Antibody Fv design against a Bacillaceae GIY-YIG nuclease family protein

Target sequence: MGNEHIVYMLICNDQSLYTGYTNDMDKRLHMHNSGKGAKYTRGRGPCRVVYQEYHETKEAALKREYAIKRMPRKKKVGLIARQLKEVTQNASSKKLPE

Starting Fv: VH: QVQLQETGGGLVQPGASMKLSCKASGFTLTNYLIYWVRQRPGQGLEWVAWIIVIINETDYNDKVKGRATITRDTSSNTAYLQMSSLTSEDTAVYYCARLVIKDSYWGQGTTVTVSS VL: DIVLTQTPLTLPVSPGQRATISCRASQSVIYGGTNLLQWYQQKPGQPPKLLVYWATNLASGVPARFSGSGSGTDFTLTIHPVEPEDFATYFCQQGKHPSVTFGGGTKLEIK

Predicted complex (target, then binder):
Amino acid sequence: MGNEHIVYMLICNDQSLYTGYTNDMDKRLHMHNSGKGAKYTRGRGPCRVVYQEYHETKEAALKREYAIKRMPRKKKVGLIARQLKEVTQNASSKKLPE
Amino acid sequence: QVQLQETGGGLVQPGASMKLSCKASGFTLTNYLIYWVRQRPGQGLEWVAWIIVIINETDYNDKVKGRATITRDTSSNTAYLQMSSLTSEDTAVYYCARLVIKDSYWGQGTTVTVSS
Amino acid sequence: DIVLTQTPLTLPVSPGQRATISCRASQSVIYGGTNLLQWYQQKPGQPPKLLVYWATNLASGVPARFSGSGSGTDFTLTIHPVEPEDFATYFCQQGKHPSVTFGGGTKLEIK
């Protein structure tokens, strides 16, 4: 089993969308909601995972993260909407700790 | 079991407003993309609006943009479609739907008739 | 918007025969290597019922006499043999964009 390389988006309490990379989504989400995450998400909690993408390599994931970060909000919302239409990705959504 | 139930249809005058309700049971709206889709008499299906419930983001068909608002109330597990400036072209059966690719669920529809 | 054009508009057939319904998209409905093209059946006074997803996959509980085929822009729904309960209207639907679109429909009628 190789490392999982995940590009994700969070919706935060102030309705902002945050894009990040991780190889452990549970740990990363916990860090965001405990105030140890990226500077952008500190003080904006609680945050919820609303999008995830799987990549075979860290390099591919980081390129994709950069591309998503540069998208206007409308395009990011389109990615989220498309993913919610797929059963398998909805089943992998995780509850956020409060 | 998953169910969607539309209410709020009826006869309305041209230029009036309407508010349709979509109550979900058997699942929590928060986790889904919810559509309003309409069907004019003898015509095909046309999406009207959708909402990503958890992030409260919406989009609208160009034919209704500016006069339609889709909202939700997560405490009652209900989505709404409000439209103003109705014309005869808005006469249709209105469905709410959860369109997950392998698993689509539609309500029974509610009929809106804009006068005559 | 992706325009879906269905042919024929009305298709008279006798029970036991083969029905073939076409859907042509104004642009490819492939996203991520998958054809995001669905088929629905609708009977009068009822909401649409999903028959086929991703162009070729039967939805749960749909009889094997239904099949979907095609890729990119050209798709076909086939019913063989046609049974009395199959007389209904059939719609294709693309899901490549969240702003989904539907074909105009094909009414399958008893001949």

The site lay mainly on the target's helical stretch from R73 to Q89, with I11, R48 and V50 on neighbouring strands. It combined a hydrophobic patch (I11, V50, V77, I80, A81, L84) with basic residues, including R73, R82 and K85. CDR-H2 covered the patch, CDR-H1 and CDR-H3 met K85, and the light chain reached A81 and R82.

All structures and outcomes here were computed, and binding was never measured. Binder residues are marked HC (heavy chain) or LC (light chain) and numbered sequentially along each chain; unmarked residues are the target's. Each variant was compared with the working design, the best one up to that point.

The first swap, HC L99D, replaced a CDR-H3 leucine that grazed K85. It was predicted to make little difference and was not kept. The aspartate formed a salt bridge with K85, while HC I52 lost contact with I80, so the gain and loss may have cancelled.

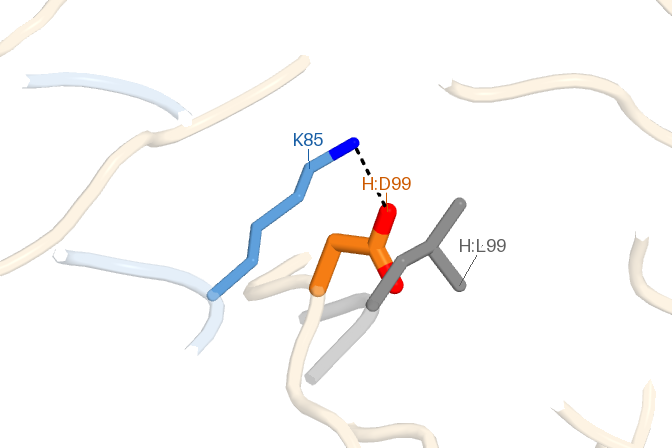
HC L99D beside K85, with the old side chain in gray, the new one in orange and the target in blue. The close-ups each come from a single predicted structure, whose polar contacts are dashed; the text counts only contacts that most of the models share.

HC I54G removed a CDR-H2 side chain that rested against R48 and V50. The swap was predicted to be harmless but no improvement, and was set aside. Glycine made a backbone hydrogen bond to R48, and other contacts shifted. The isoleucine's bulk appeared dispensable.

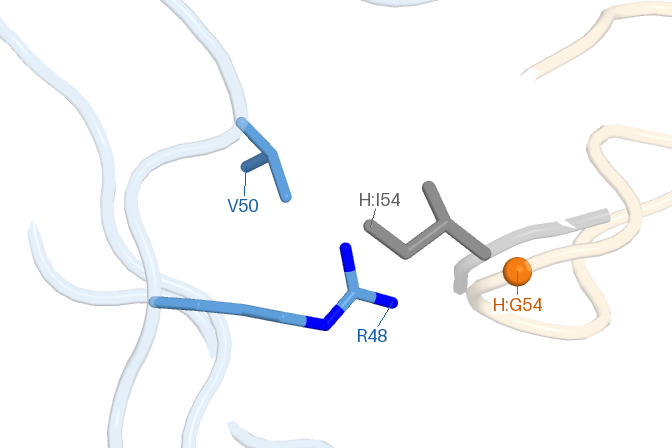
HC I54G with R48 and V50.

HC I52Y changed a CDR-H2 residue nestled against I80, A81 and L84. The result was a large predicted loss, and the variant was dropped. It could not be placed reliably on the target, probably because the ring was too big for the space against the helix.

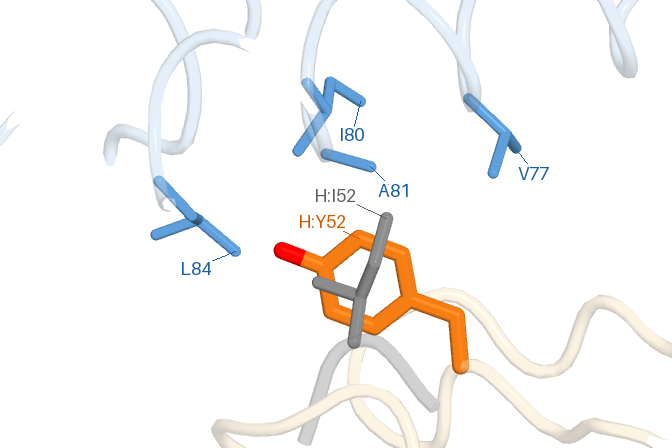
HC I52Y among V77, I80, A81 and L84.

LC K96W altered a CDR-L3 residue whose backbone hydrogen-bonded to R82. The prediction hardly moved, so lysine stayed. Tryptophan kept the same bond, as might be expected for a contact made by the main chain.

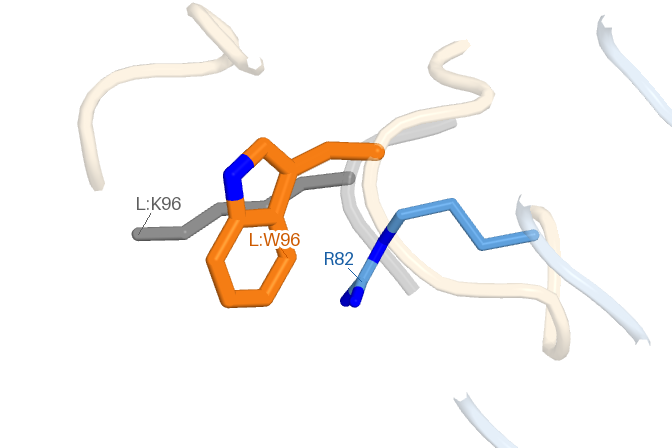
LC K96W next to R82.

In CDR-H1, HC L33Y replaced a leucine lying against K85. This was expected to hurt badly and was discarded. No dependable binding geometry emerged, which suggested that tyrosine crowded the helix here too.

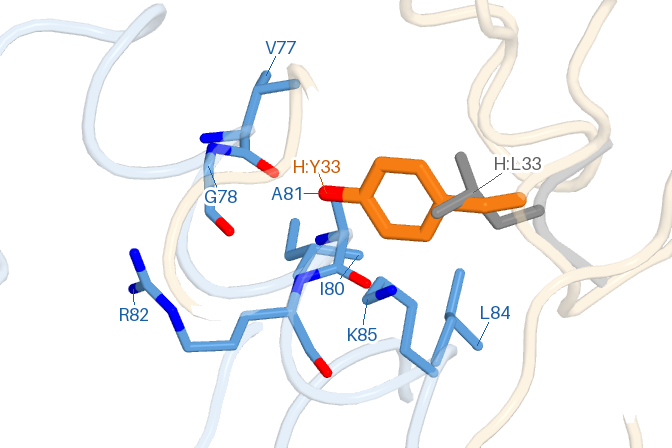
HC L33Y laid onto the earlier design's pose, with the surrounding target residues, including A81 and K85.

The next variant combined HC I52V with LC P98I. The isoleucine had contacted I80, A81 and L84, and the proline A81. The pair gave a predicted gain and became the working design. The valine only brushed the patch, LC I98 kept the A81 contact, and HC I55 exchanged its I80 contact for a backbone hydrogen bond to Q15. A smaller residue at HC 52 may have let the loop settle differently, but neither swap was tried alone.

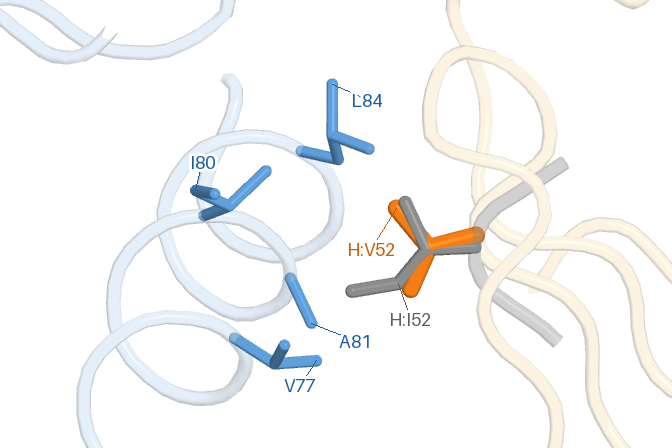
HC I52V among V77, I80, A81 and L84.

LC V100E put an acid at a CDR-L3 position with no consistent target contact. Its predicted effect was neutral, and it was not adopted. The glutamate paired with K85, while HC I55 regained I80 and lost its bond to Q15. Once again, a new salt bridge to K85 was not enough.

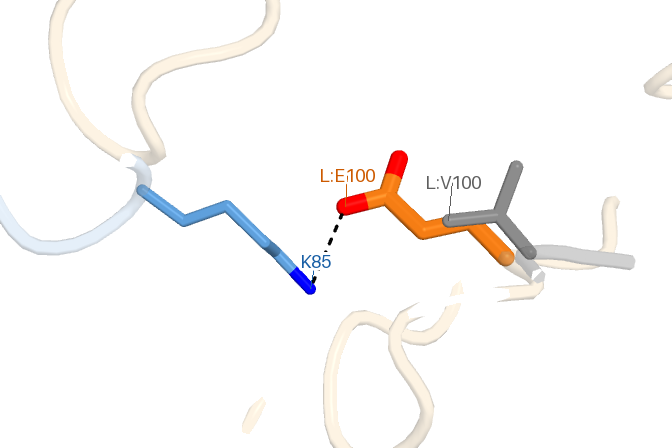
LC V100E beside K85.

HC Y32F/E57F changed a tyrosine at the fringe of L84 and a glutamate that paired with R73 and leaned on V77. Together they were predicted to be harmful and were rejected. HC F32 stayed marginal and HC F57 still met V77, but the R73 salt bridge and the HC I55 bond to Q15 were gone. Losing the charge pair was a plausible cause, although the swaps were not separated.

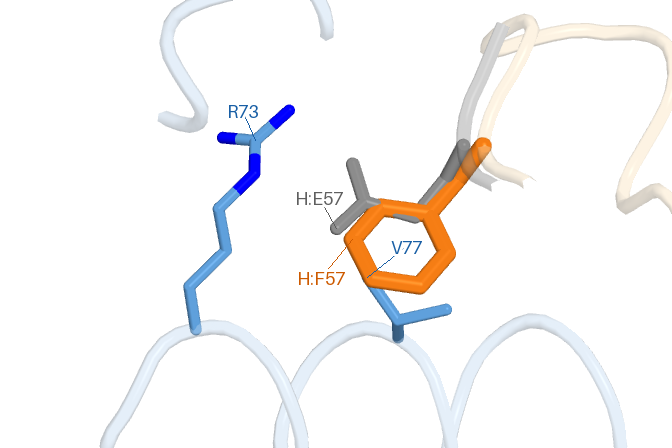
HC E57F with R73 and V77.

HC N56Y was combined with LC G95T. The asparagine had light contact with Q15, and the glycine's backbone bonded to R82. A predicted loss followed, leaving the working design unchanged. Both new residues preserved those interactions, and HC I54 gained contact with R48, so the contacts did not explain the result.

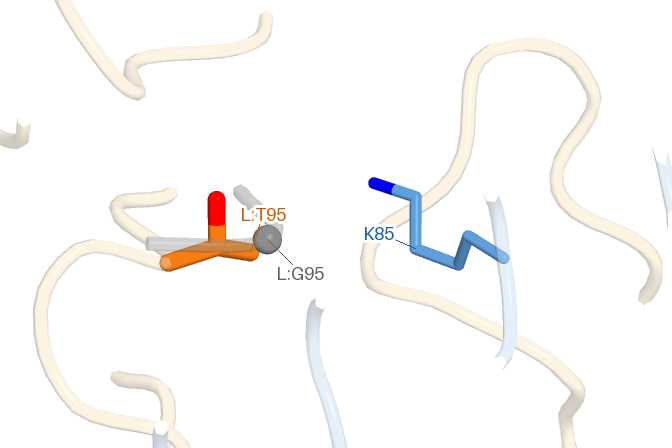
LC G95T near K85.

HC I55R replaced an isoleucine that sat against I11, V50 and V77, with its backbone bonded to Q15. The swap was predicted to be very harmful and was not retained. The model found no convincing fit, likely because a long, charged side chain suited this hydrophobic spot poorly.

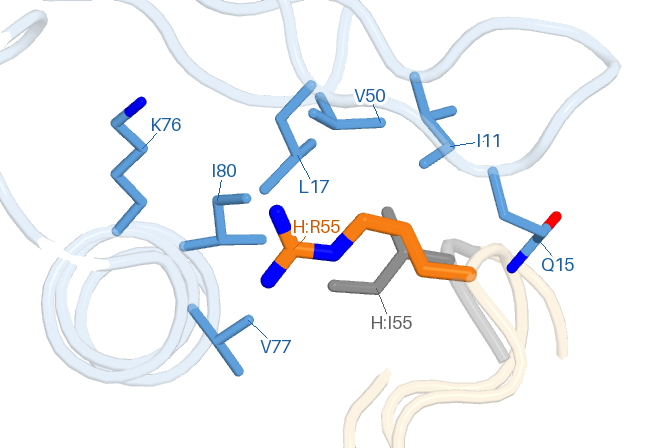
HC I55R laid onto the earlier design's pose, with nearby target residues including I11, V50, V77 and I80.

In CDR-L1, LC L36D replaced a leucine that just reached R82. This swap was expected to help and was carried forward. The aspartate formed salt bridges with both R82 and K85. HC I55 again traded its Q15 bond for I80, and LC K96 lost its bond to R82. Unlike the earlier acids, this one engaged R82 as well as K85, which probably accounted for the benefit.

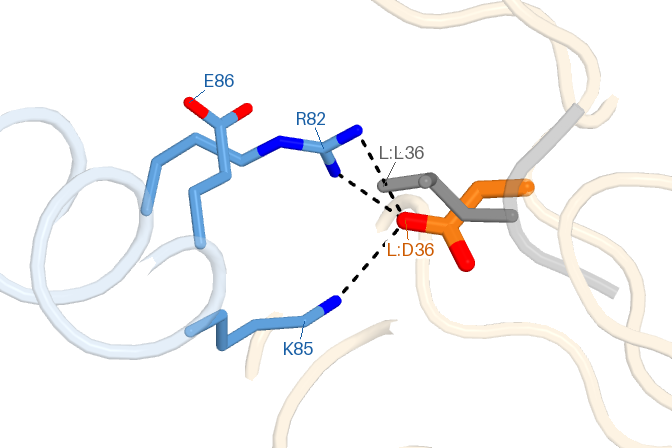
LC L36D with R82, K85 and E86.

HC T28E/L33E added acids to CDR-H1, where the threonine had no regular contact and the leucine now only skimmed A81. The combination was expected to hurt and was abandoned. HC E28 remained out of contact, while HC E33 formed a salt bridge with K85. CDR-H2 gained contacts, but LC D36 and LC G95 both lost their bonds to K85. The new glutamate may have drawn the lysine away from the light chain, though a role for HC T28E could not be excluded.

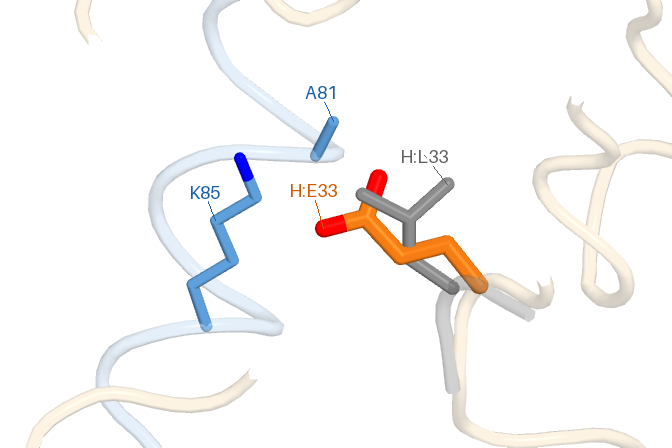
HC L33E with A81 and K85.

HC N31Q/I55W changed an asparagine at the edge of L84 and the isoleucine now seated among I11, V50, V77 and I80. The predicted loss was large, and the working design stood. No trustworthy complex was obtained. Given the arginine result, oversized tryptophan was the likelier cause, but the two swaps were only tried together.

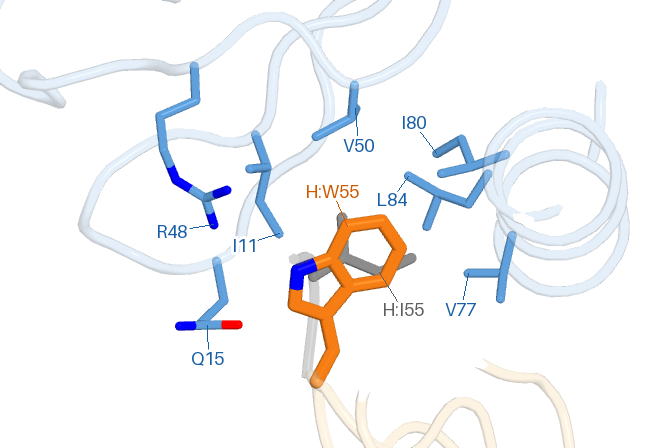
HC I55W with surrounding target residues, including I11, V50, V77 and I80.

LC H97Q altered a CDR-L3 residue without a stable target contact. It was expected neither to help nor to hurt, and was left out. Glutamine made only glancing contact with K85, while CDR-H3 gained a contact with V87 and lost one with K85. The position seemed peripheral.

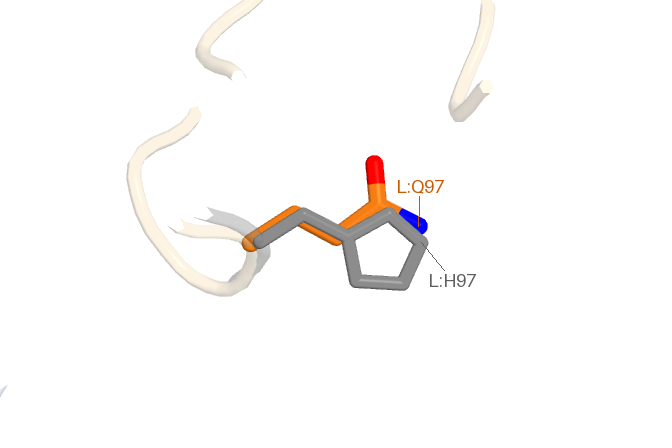
LC H97Q, with no target residue close enough to be drawn.

HC L33I replaced the leucine that skimmed A81 with its isomer. It was predicted to be helpful and joined the working design. Isoleucine fitted against both A81 and K85, and LC K96 recovered its backbone bond to R82. Branching closer to the backbone probably filled the space better, without tyrosine's bulk or glutamate's charge.

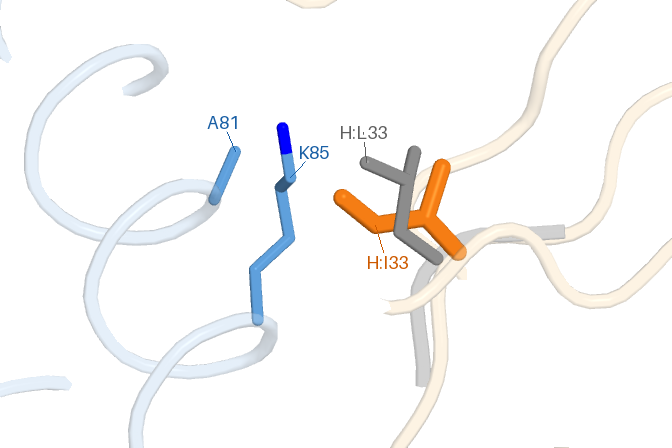
HC L33I with A81 and K85.

The best design overall carried HC L33I/I52V and LC L36D/P98I. It represented a large predicted gain over the starting Fv, although confidence in the modelled interface was only moderate.

Final Fv: VH: QVQLQETGGGLVQPGASMKLSCKASGFTLTNYIIYWVRQRPGQGLEWVAWIVVIINETDYNDKVKGRATITRDTSSNTAYLQMSSLTSEDTAVYYCARLVIKDSYWGQGTTVTVSS VL: DIVLTQTPLTLPVSPGQRATISCRASQSVIYGGTNDLQWYQQKPGQPPKLLVYWATNLASGVPARFSGSGSGTDFTLTIHPVEPEDFATYFCQQGKHISVTFGGGTKLEIK

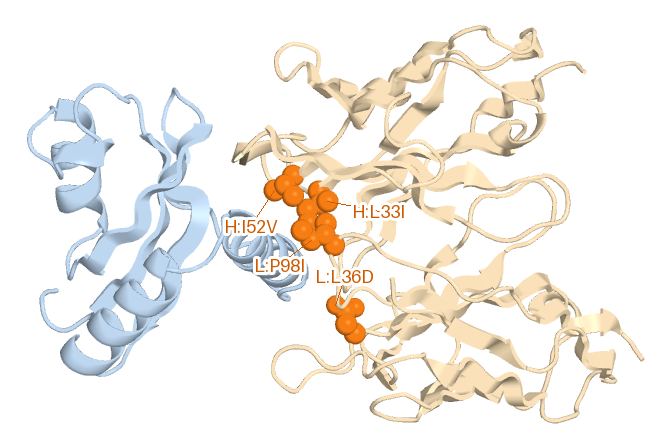
The final complex, with the target in pale blue, the binder in pale orange and the side chains that differ from the start as orange spheres.

On the hydrophobic face, the predictions favored compact aliphatic side chains: isoleucine at HC 55 against I11, V50, V77 and I80, and isoleucine at HC 33 against A81 and K85. Valine at HC 52 and isoleucine at LC 98, the latter on A81, were favored as a pair. For the basic residues, they favored aspartate at LC 36 bridging R82 and K85, and probably glutamate at HC 57 facing R73. Backbone bonds from LC G95 and LC K96 also held R82, while the side chains at HC 54, LC 96 and LC 97 tolerated the swaps tried.

The predictions argued against tyrosine at HC 33 or HC 52, and against arginine, and probably tryptophan, at HC 55. Acids that paired with K85 alone brought no predicted gain, and one that competes with LC D36 for that lysine may be worth avoiding.